Interviewer: What surface does the binder cover?

Designer: A largely helical, hydrophobic stretch of an HTH marR-type domain-containing protein from a Chloroflexota bacterium, with charged residues along it. The structures and binding effects here are all computed, not measured.

Interviewer: The target sequence is: MSHFEFAVMVALSRQPGRSLQLKDLAVVANGSLSRLSHVISRLERHGWVRRTRGIKGRATNAELTSKGYQKVSAAGPIHFQEVRRLVFDVLTPDEVTALEHVAARLNVGLLRRSS

The starting three-helix minibinder, our first baseline, is: PLLYIIGFLWLIVDLYRVPDPNNIFKGIERAERRMLEAGKKAGVSEEETRLMHAKNVVSLFSQ

The two are predicted to dock like this:
């Protein structure tokens, strides 16, 4: 399972019904619908994702199957280890604490009225 | 855009602080909850906020 395939499956797992329209998933994946369609086809062949029809018959959803949910949950430690090596190993605990403080301050600013 | 940036910072922080690597989904879920709360206060729909969080997750894990 590639990092991109893993990330797509995690994204689906966080959606209501573990399902998302392909157009929205393409936006989430920051990619083209064509690239996403190829990835979805591979995931479908493994039985991890299935295509479902939307209400009007033109919309296509990708839905994470029970097998896919189990697979992505089991693959988590492997993909986390790589993110840790690339991102977290370059950060100190103090820098992470600073990031949390920055996020908290920006969140206050998000709610604050301009004057 | 600001909620999107704040959410990415939360994702970094919450994943960094996962006590057990086998529980990365706890970090992802925690960051999601923080983002949903902030989105609600900022008038962003839950559906839209979940898409923003998903995009942050894909961006982080696809690099």
């Amino acid at each position: 399972m590639s990092h991109f395939e893993f990330a797509v499956m995690v994204a689906l797992s966080r959606q209501p019904g573990r399902s998302l329209q392909l157009k929205d998933l393409a936006v989430v994946a920051n990619g083209s619908l064509s690239r996403l369609s190829h990835v979805i086809s591979r995931l479908e062949r493994h039985g991890w994702v299935r295509r479902t029809r939307g209400i009007k018959g033109r919309a296509t959803n990708a839905e994470l199957t029970s097998k896919g949910y189990q697979k992505v949950s089991a693959a988590g430690p492997i993909h986390f280890q790589e993110v840790r090596r690339l991102v977290f190993d370059v950060l100190t605990p103090d820098e992470v604490t600073a990031l949390e403080h920055v996020a908290a301050r920006l969140n206050v600013g998000l709610l604050r009225r301009s004057s | 855009p600001l909620l999107y940036i704040i959410g990415f910072l939360w994702l970094i922080v919450d994943l960094y602080r996962v006590p057990d690597p086998n529980n990365i989904f706890k970090g992802i879920e925690r960051a999601e909850r923080r983002m949903l709360e902030a989105g609600k206060k900022a008038g962003v729909s839950e559906e839209e906020t979940r898409l923003m969080h998903a995009k942050n997750v894909v961006s982080l894990f696809s690099q």

The first step is N22->S, where a binder loop grazes target P77. Say whether it raises binding.

Designer: It doesn't; predicted binding is flat. Serine grazes P77 too, so the baseline stays.

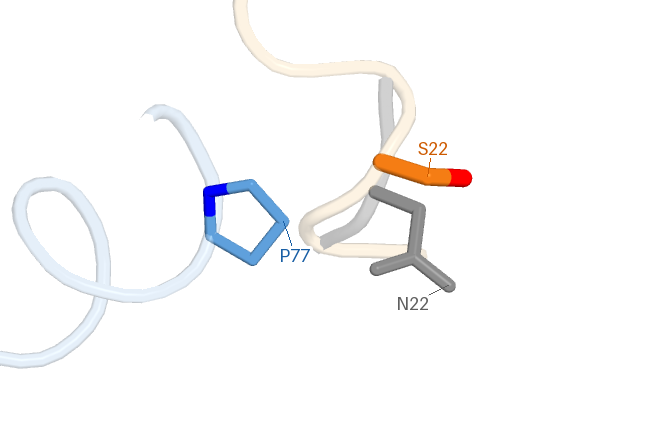
N22->S beside target P77, with the old side chain gray, the new one orange and target residues blue. Only one of the repeated predictions is pictured each time, with dashes for its possible hydrogen bonds; the description keeps to bonds found in a majority of the models.

Interviewer: Binder A42 touches target L110, and binder L60 touches target V83. Would A42->V with L60->I tighten or loosen the grip?

Designer: Neither, the prediction suggests. Valine also reaches target L111 and S114, while isoleucine keeps V83, but the extra contact brings no evident gain.

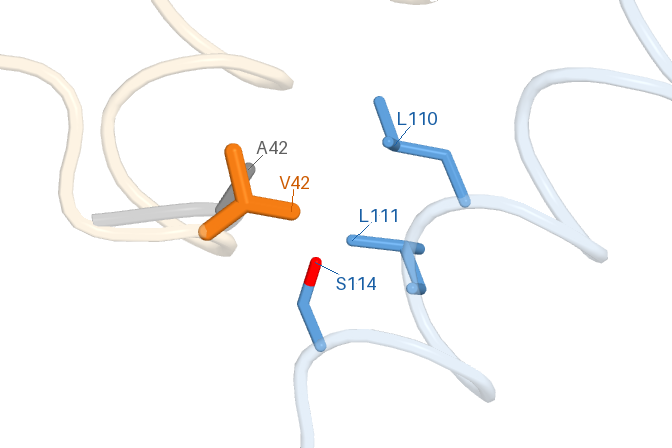
A42->V with target L110, L111 and S114.

Interviewer: In helix 2, E29 brushes target R14, and R34 forms a salt bridge with target E100. Would E29->T with R34->Y be expected to raise or lower binding?

Designer: Lower it, most likely. Threonine hydrogen-bonds to R14, but tyrosine only skims target N107. The bridge goes, as does binder I12 and L15 packing on target F88, and either loss might matter.

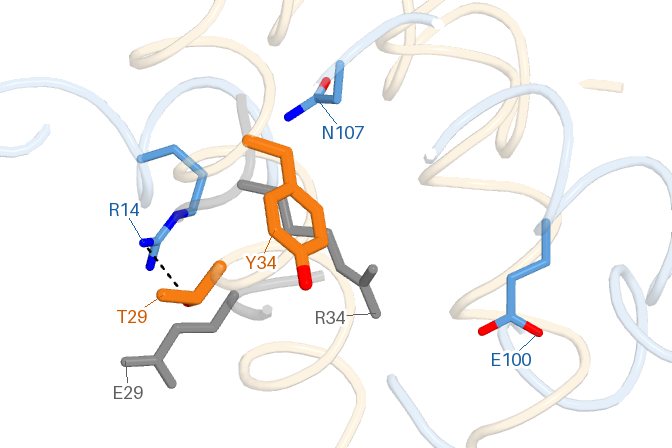
E29->T and R34->Y with target R14, E100 and N107.

Interviewer: In helix 3, K55 touches target V28, and V58 sits against target A7, V28 and A29. Is K55->T with V58->D expected to enhance or reduce affinity?

Designer: Expected to reduce it. No reliable binding arrangement emerges. Burying aspartate among nonpolar residues is a plausible cause, though neither mutation is isolated.

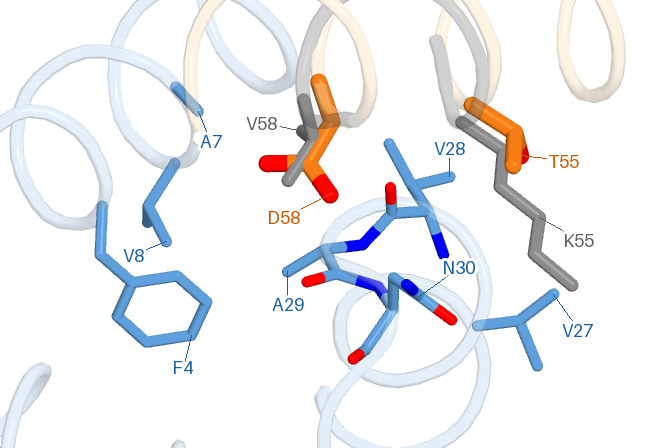
K55->T and V58->D near target A7, V28 and A29.

Interviewer: Binder R34 pairs with target E100, and binder K41 rests on target L111. Say whether R34->K with K41->L raises binding.

Designer: It doesn't; computed binding holds level. Leucine keeps L111, while the new lysine finds no steady partner. That salt bridge seems dispensable here.

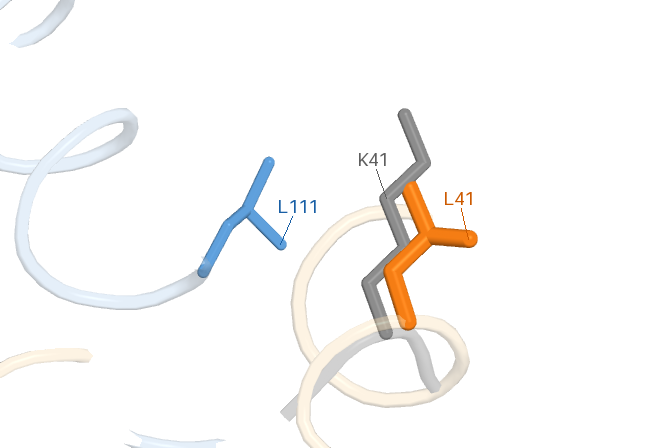
K41->L beside target L111.

Interviewer: Would E29->T alone, at that glancing contact with target R14, tighten or loosen the grip?

Designer: Neither, as modelled, although the hydrogen bond to R14 forms again. This points to R34->Y in the earlier decline, perhaps through tyrosine's bulk, since lysine also loses the bridge.

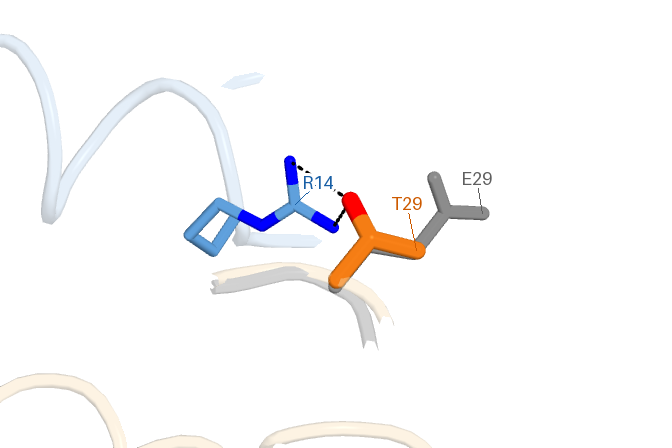
E29->T beside target R14.

Interviewer: Binder L15 lies against target F80 and F88, and binder A38 just reaches target N107 and L110. Should L15->F with A38->N raise or lower binding?

Designer: Lower it, by the prediction. Phenylalanine keeps both partners, while asparagine bonds to target A104's backbone and touches target V108. Helix 1 trades several contacts, suggesting a less favorable seating.

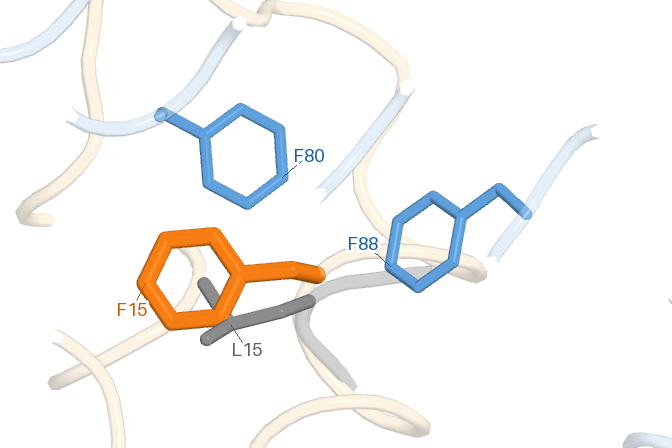
L15->F with target F80 and F88.

Interviewer: Binder I12 meets target F88. Is I12->Q, with A38->Q at the light contact with target N107 and L110, expected to enhance or reduce affinity?

Designer: Expected to reduce it, leaving the binder's placement uncertain. A polar amide at 12 may suit its oily surroundings poorly, but both mutations are suspects.

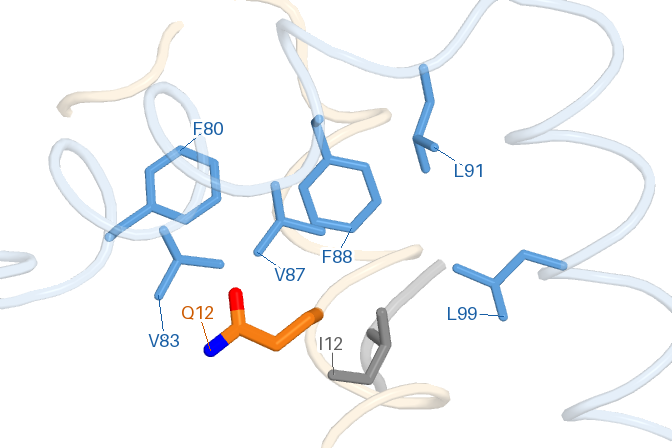
I12->Q near target F80, V83, F88 and L99.

Interviewer: Binder I6 touches target L106, N107 and L110. Binder R50 touches target P16 and hydrogen-bonds to target R14's backbone. Say whether I6->M with R50->L raises binding.

Designer: It doesn't; the prediction hardly moves. Methionine keeps all three partners and leucine keeps P16, so the lost hydrogen bond appears inessential.

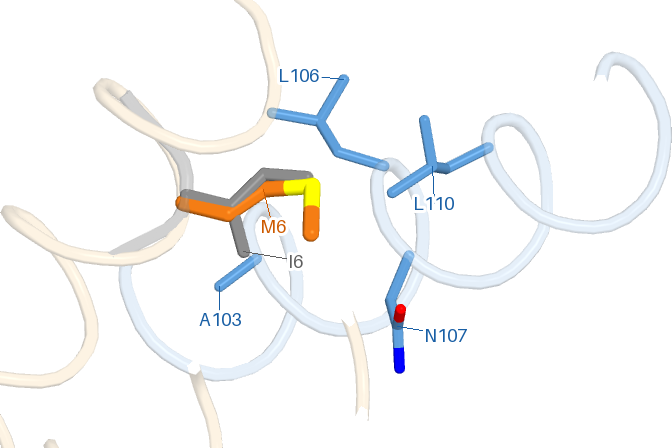
I6->M with target L106, N107 and L110.

Interviewer: Binder L9 rests on target A103, and A38 skims target N107 and L110. Would L9->M with A38->Q tighten or loosen the grip?

Designer: Neither is predicted. Methionine adds target L99, V102 and L106, and glutamine hydrogen-bonds to N107. Its tolerance here makes I12->Q the likelier cause of the earlier loss.

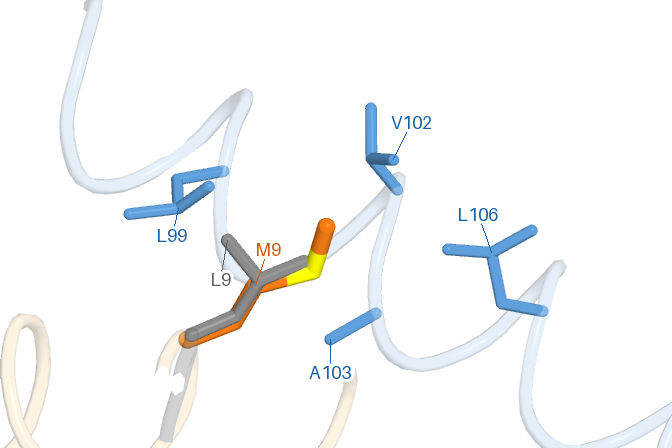
L9->M with target L99, V102, A103 and L106.

Interviewer: Binder Y16 covers target F88, P93 and V96. Relative to the baseline, still the starting design, should Y16->H raise or lower binding?

Designer: Neither; predicted binding is about unchanged. Histidine loses P93 but keeps F88 and V96, so a smaller ring apparently suffices.

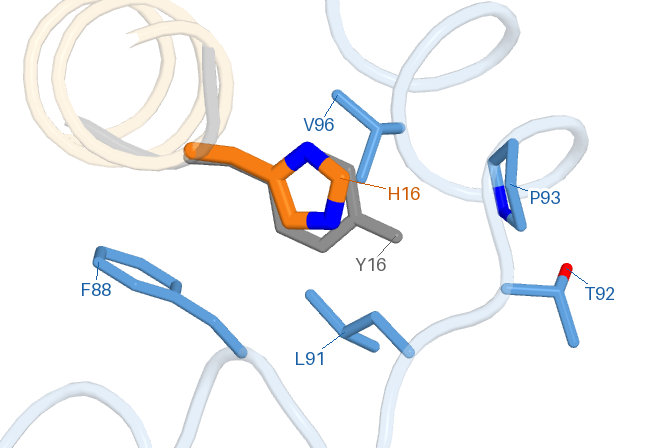
Y16->H near target F88, P93 and V96.

Interviewer: In helix 2, I24 touches target G76 and F80. Is I24->F expected to enhance or reduce affinity?

Designer: Expected to enhance it, and it becomes the baseline. The ring keeps both partners and adds target F6, S73 and P77. It probably fills the room over glycine, which has no side chain, between two target aromatics. Binder V18 also gains a backbone hydrogen bond to target R84.

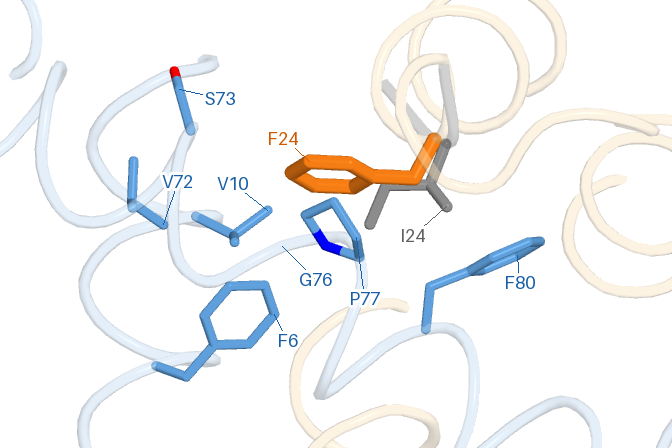
I24->F with target F6, S73, G76, P77 and F80.

Interviewer: Binder A54 touches target V28, and V58 touches target A7, V28 and A29. Say whether A54->M with V58->A raises binding.

Designer: It doesn't; predicted binding falls sharply, with no dependable docking. Methionine may crowd the surface while alanine leaves a gap, but their shares are unknown.

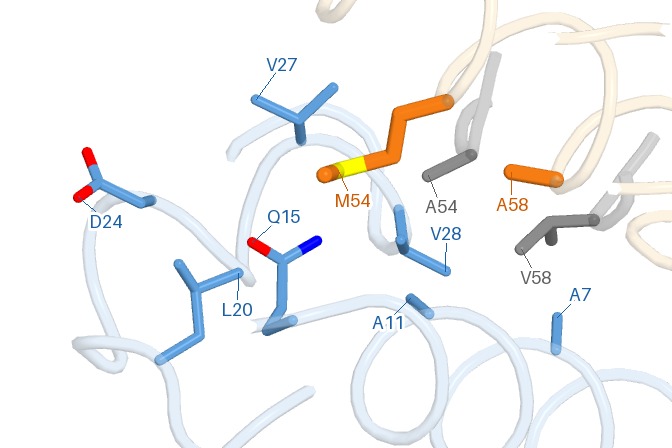
A54->M and V58->A near target A7, A11 and V28.

Interviewer: Binder P1 has no steady partner, and L9 rests on target A103. Would P1->S with L9->I tighten or loosen the grip?

Designer: Tighten it, as computed, and both carry forward. Serine stays free, isoleucine adds target L99, and binder Y16 bonds to target L91's backbone. Shape may matter, since methionine at 9 touches more without a gain, but neither mutation is isolated.

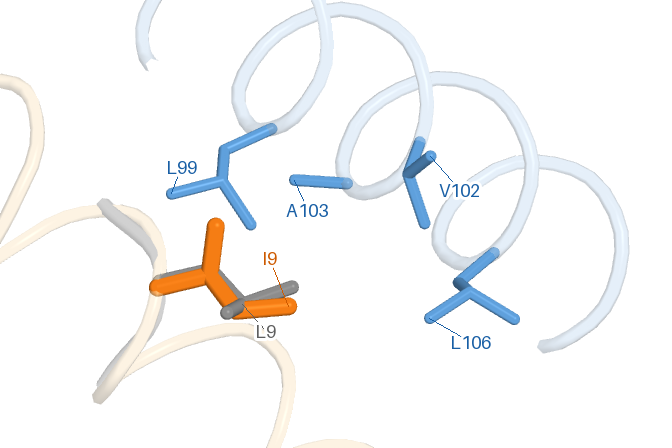
L9->I with target L99 and A103.

Interviewer: Binder E29 now forms a salt bridge with target R14, and binder F61 nestles among target F6, A7, H79, F80 and V83. Should E29->R with F61->Y raise or lower binding?

Designer: Lower it, the modelling says. Arginine touches R14 without the bridge, and tyrosine loses A7 and F80. Charge repulsion or a hydroxyl in a nonpolar pocket could be responsible.

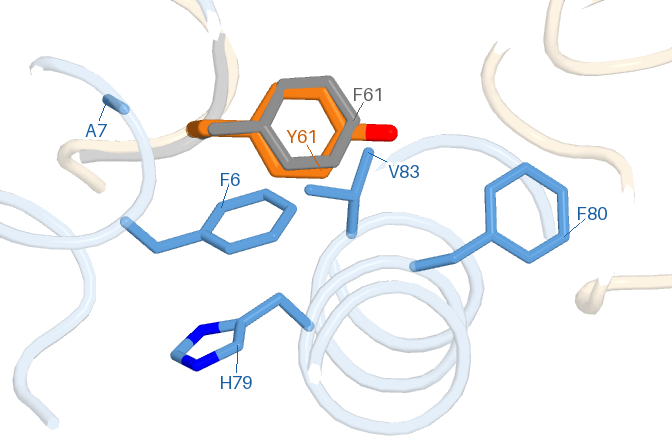
F61->Y with target F6, A7, H79, F80 and V83.

Interviewer: Binder N22 grazes target P77, and L60 touches target V83. Is N22->S with L60->I expected to enhance or reduce affinity?

Designer: Expected to enhance it, so both join the baseline. Their own contacts are unchanged and don't explain it, and both appear in level steps on the starting design. Elsewhere, binder Y16 now packs against target L91, and binder Q63's backbone bonds to target H3.

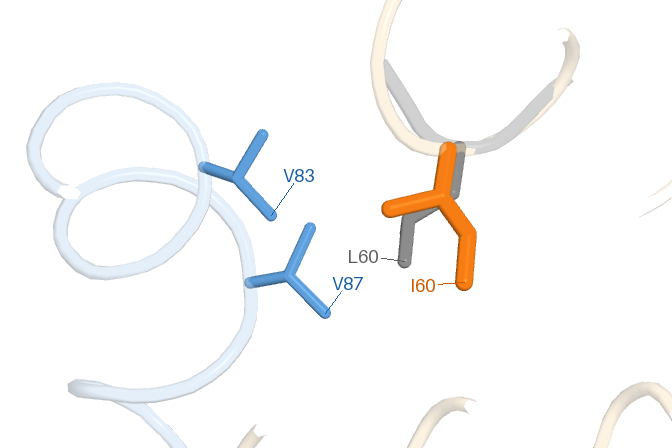
L60->I with target V83 and V87.

Interviewer: Binder A54 touches target V28, and binder S62 touches target F4. Say whether A54->W with S62->M raises binding.

Designer: It doesn't; it lowers predicted binding. Methionine keeps F4, and tryptophan adds target V10, A11 and R14, but binder I28 loses R14. The big ring may displace helix 2, though the pair isn't separated.

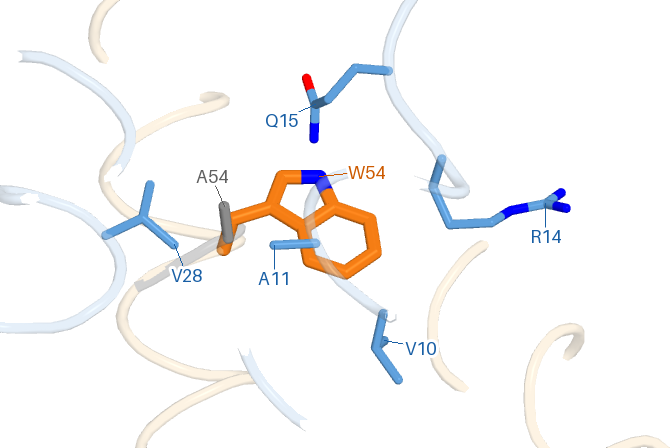
A54->W with target V10, A11, R14 and V28.

Interviewer: Which design is best overall?

Designer: The one carrying P1->S, L9->I, N22->S, I24->F and L60->I, predicted to bind far better than the start: SLLYIIGFIWLIVDLYRVPDPSNFFKGIERAERRMLEAGKKAGVSEEETRLMHAKNVVSIFSQ

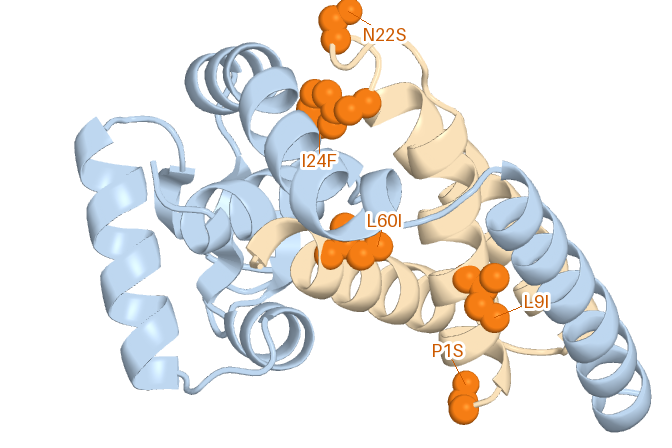
The final complex, with the target pale blue, the binder pale orange and the changed side chains as orange spheres.

Interviewer: What does this target want from a binder?

Designer: The predictions favor well-fitted nonpolar side chains. The clearest case is phenylalanine at binder 24, over target G76 between F6 and F80. In helix 1, they favor aliphatic residues at 6, 9, 12 and 15, facing target L110, L106, A103, L99 and F88, with a ring at 16. In helix 3, they favor alanine at 54 and valine at 58 against target V28, isoleucine at 60 on target V83, and phenylalanine at 61.

The polar bonds from binder 34 and 50 look replaceable, and extra contacts alone guarantee nothing. On the evidence of paired mutations, the predictions discourage polar groups at 12, 58 and 61, bulk at 54, shrinking 58, aromatics at 15 and 34, and a positive charge at 29 facing target R14.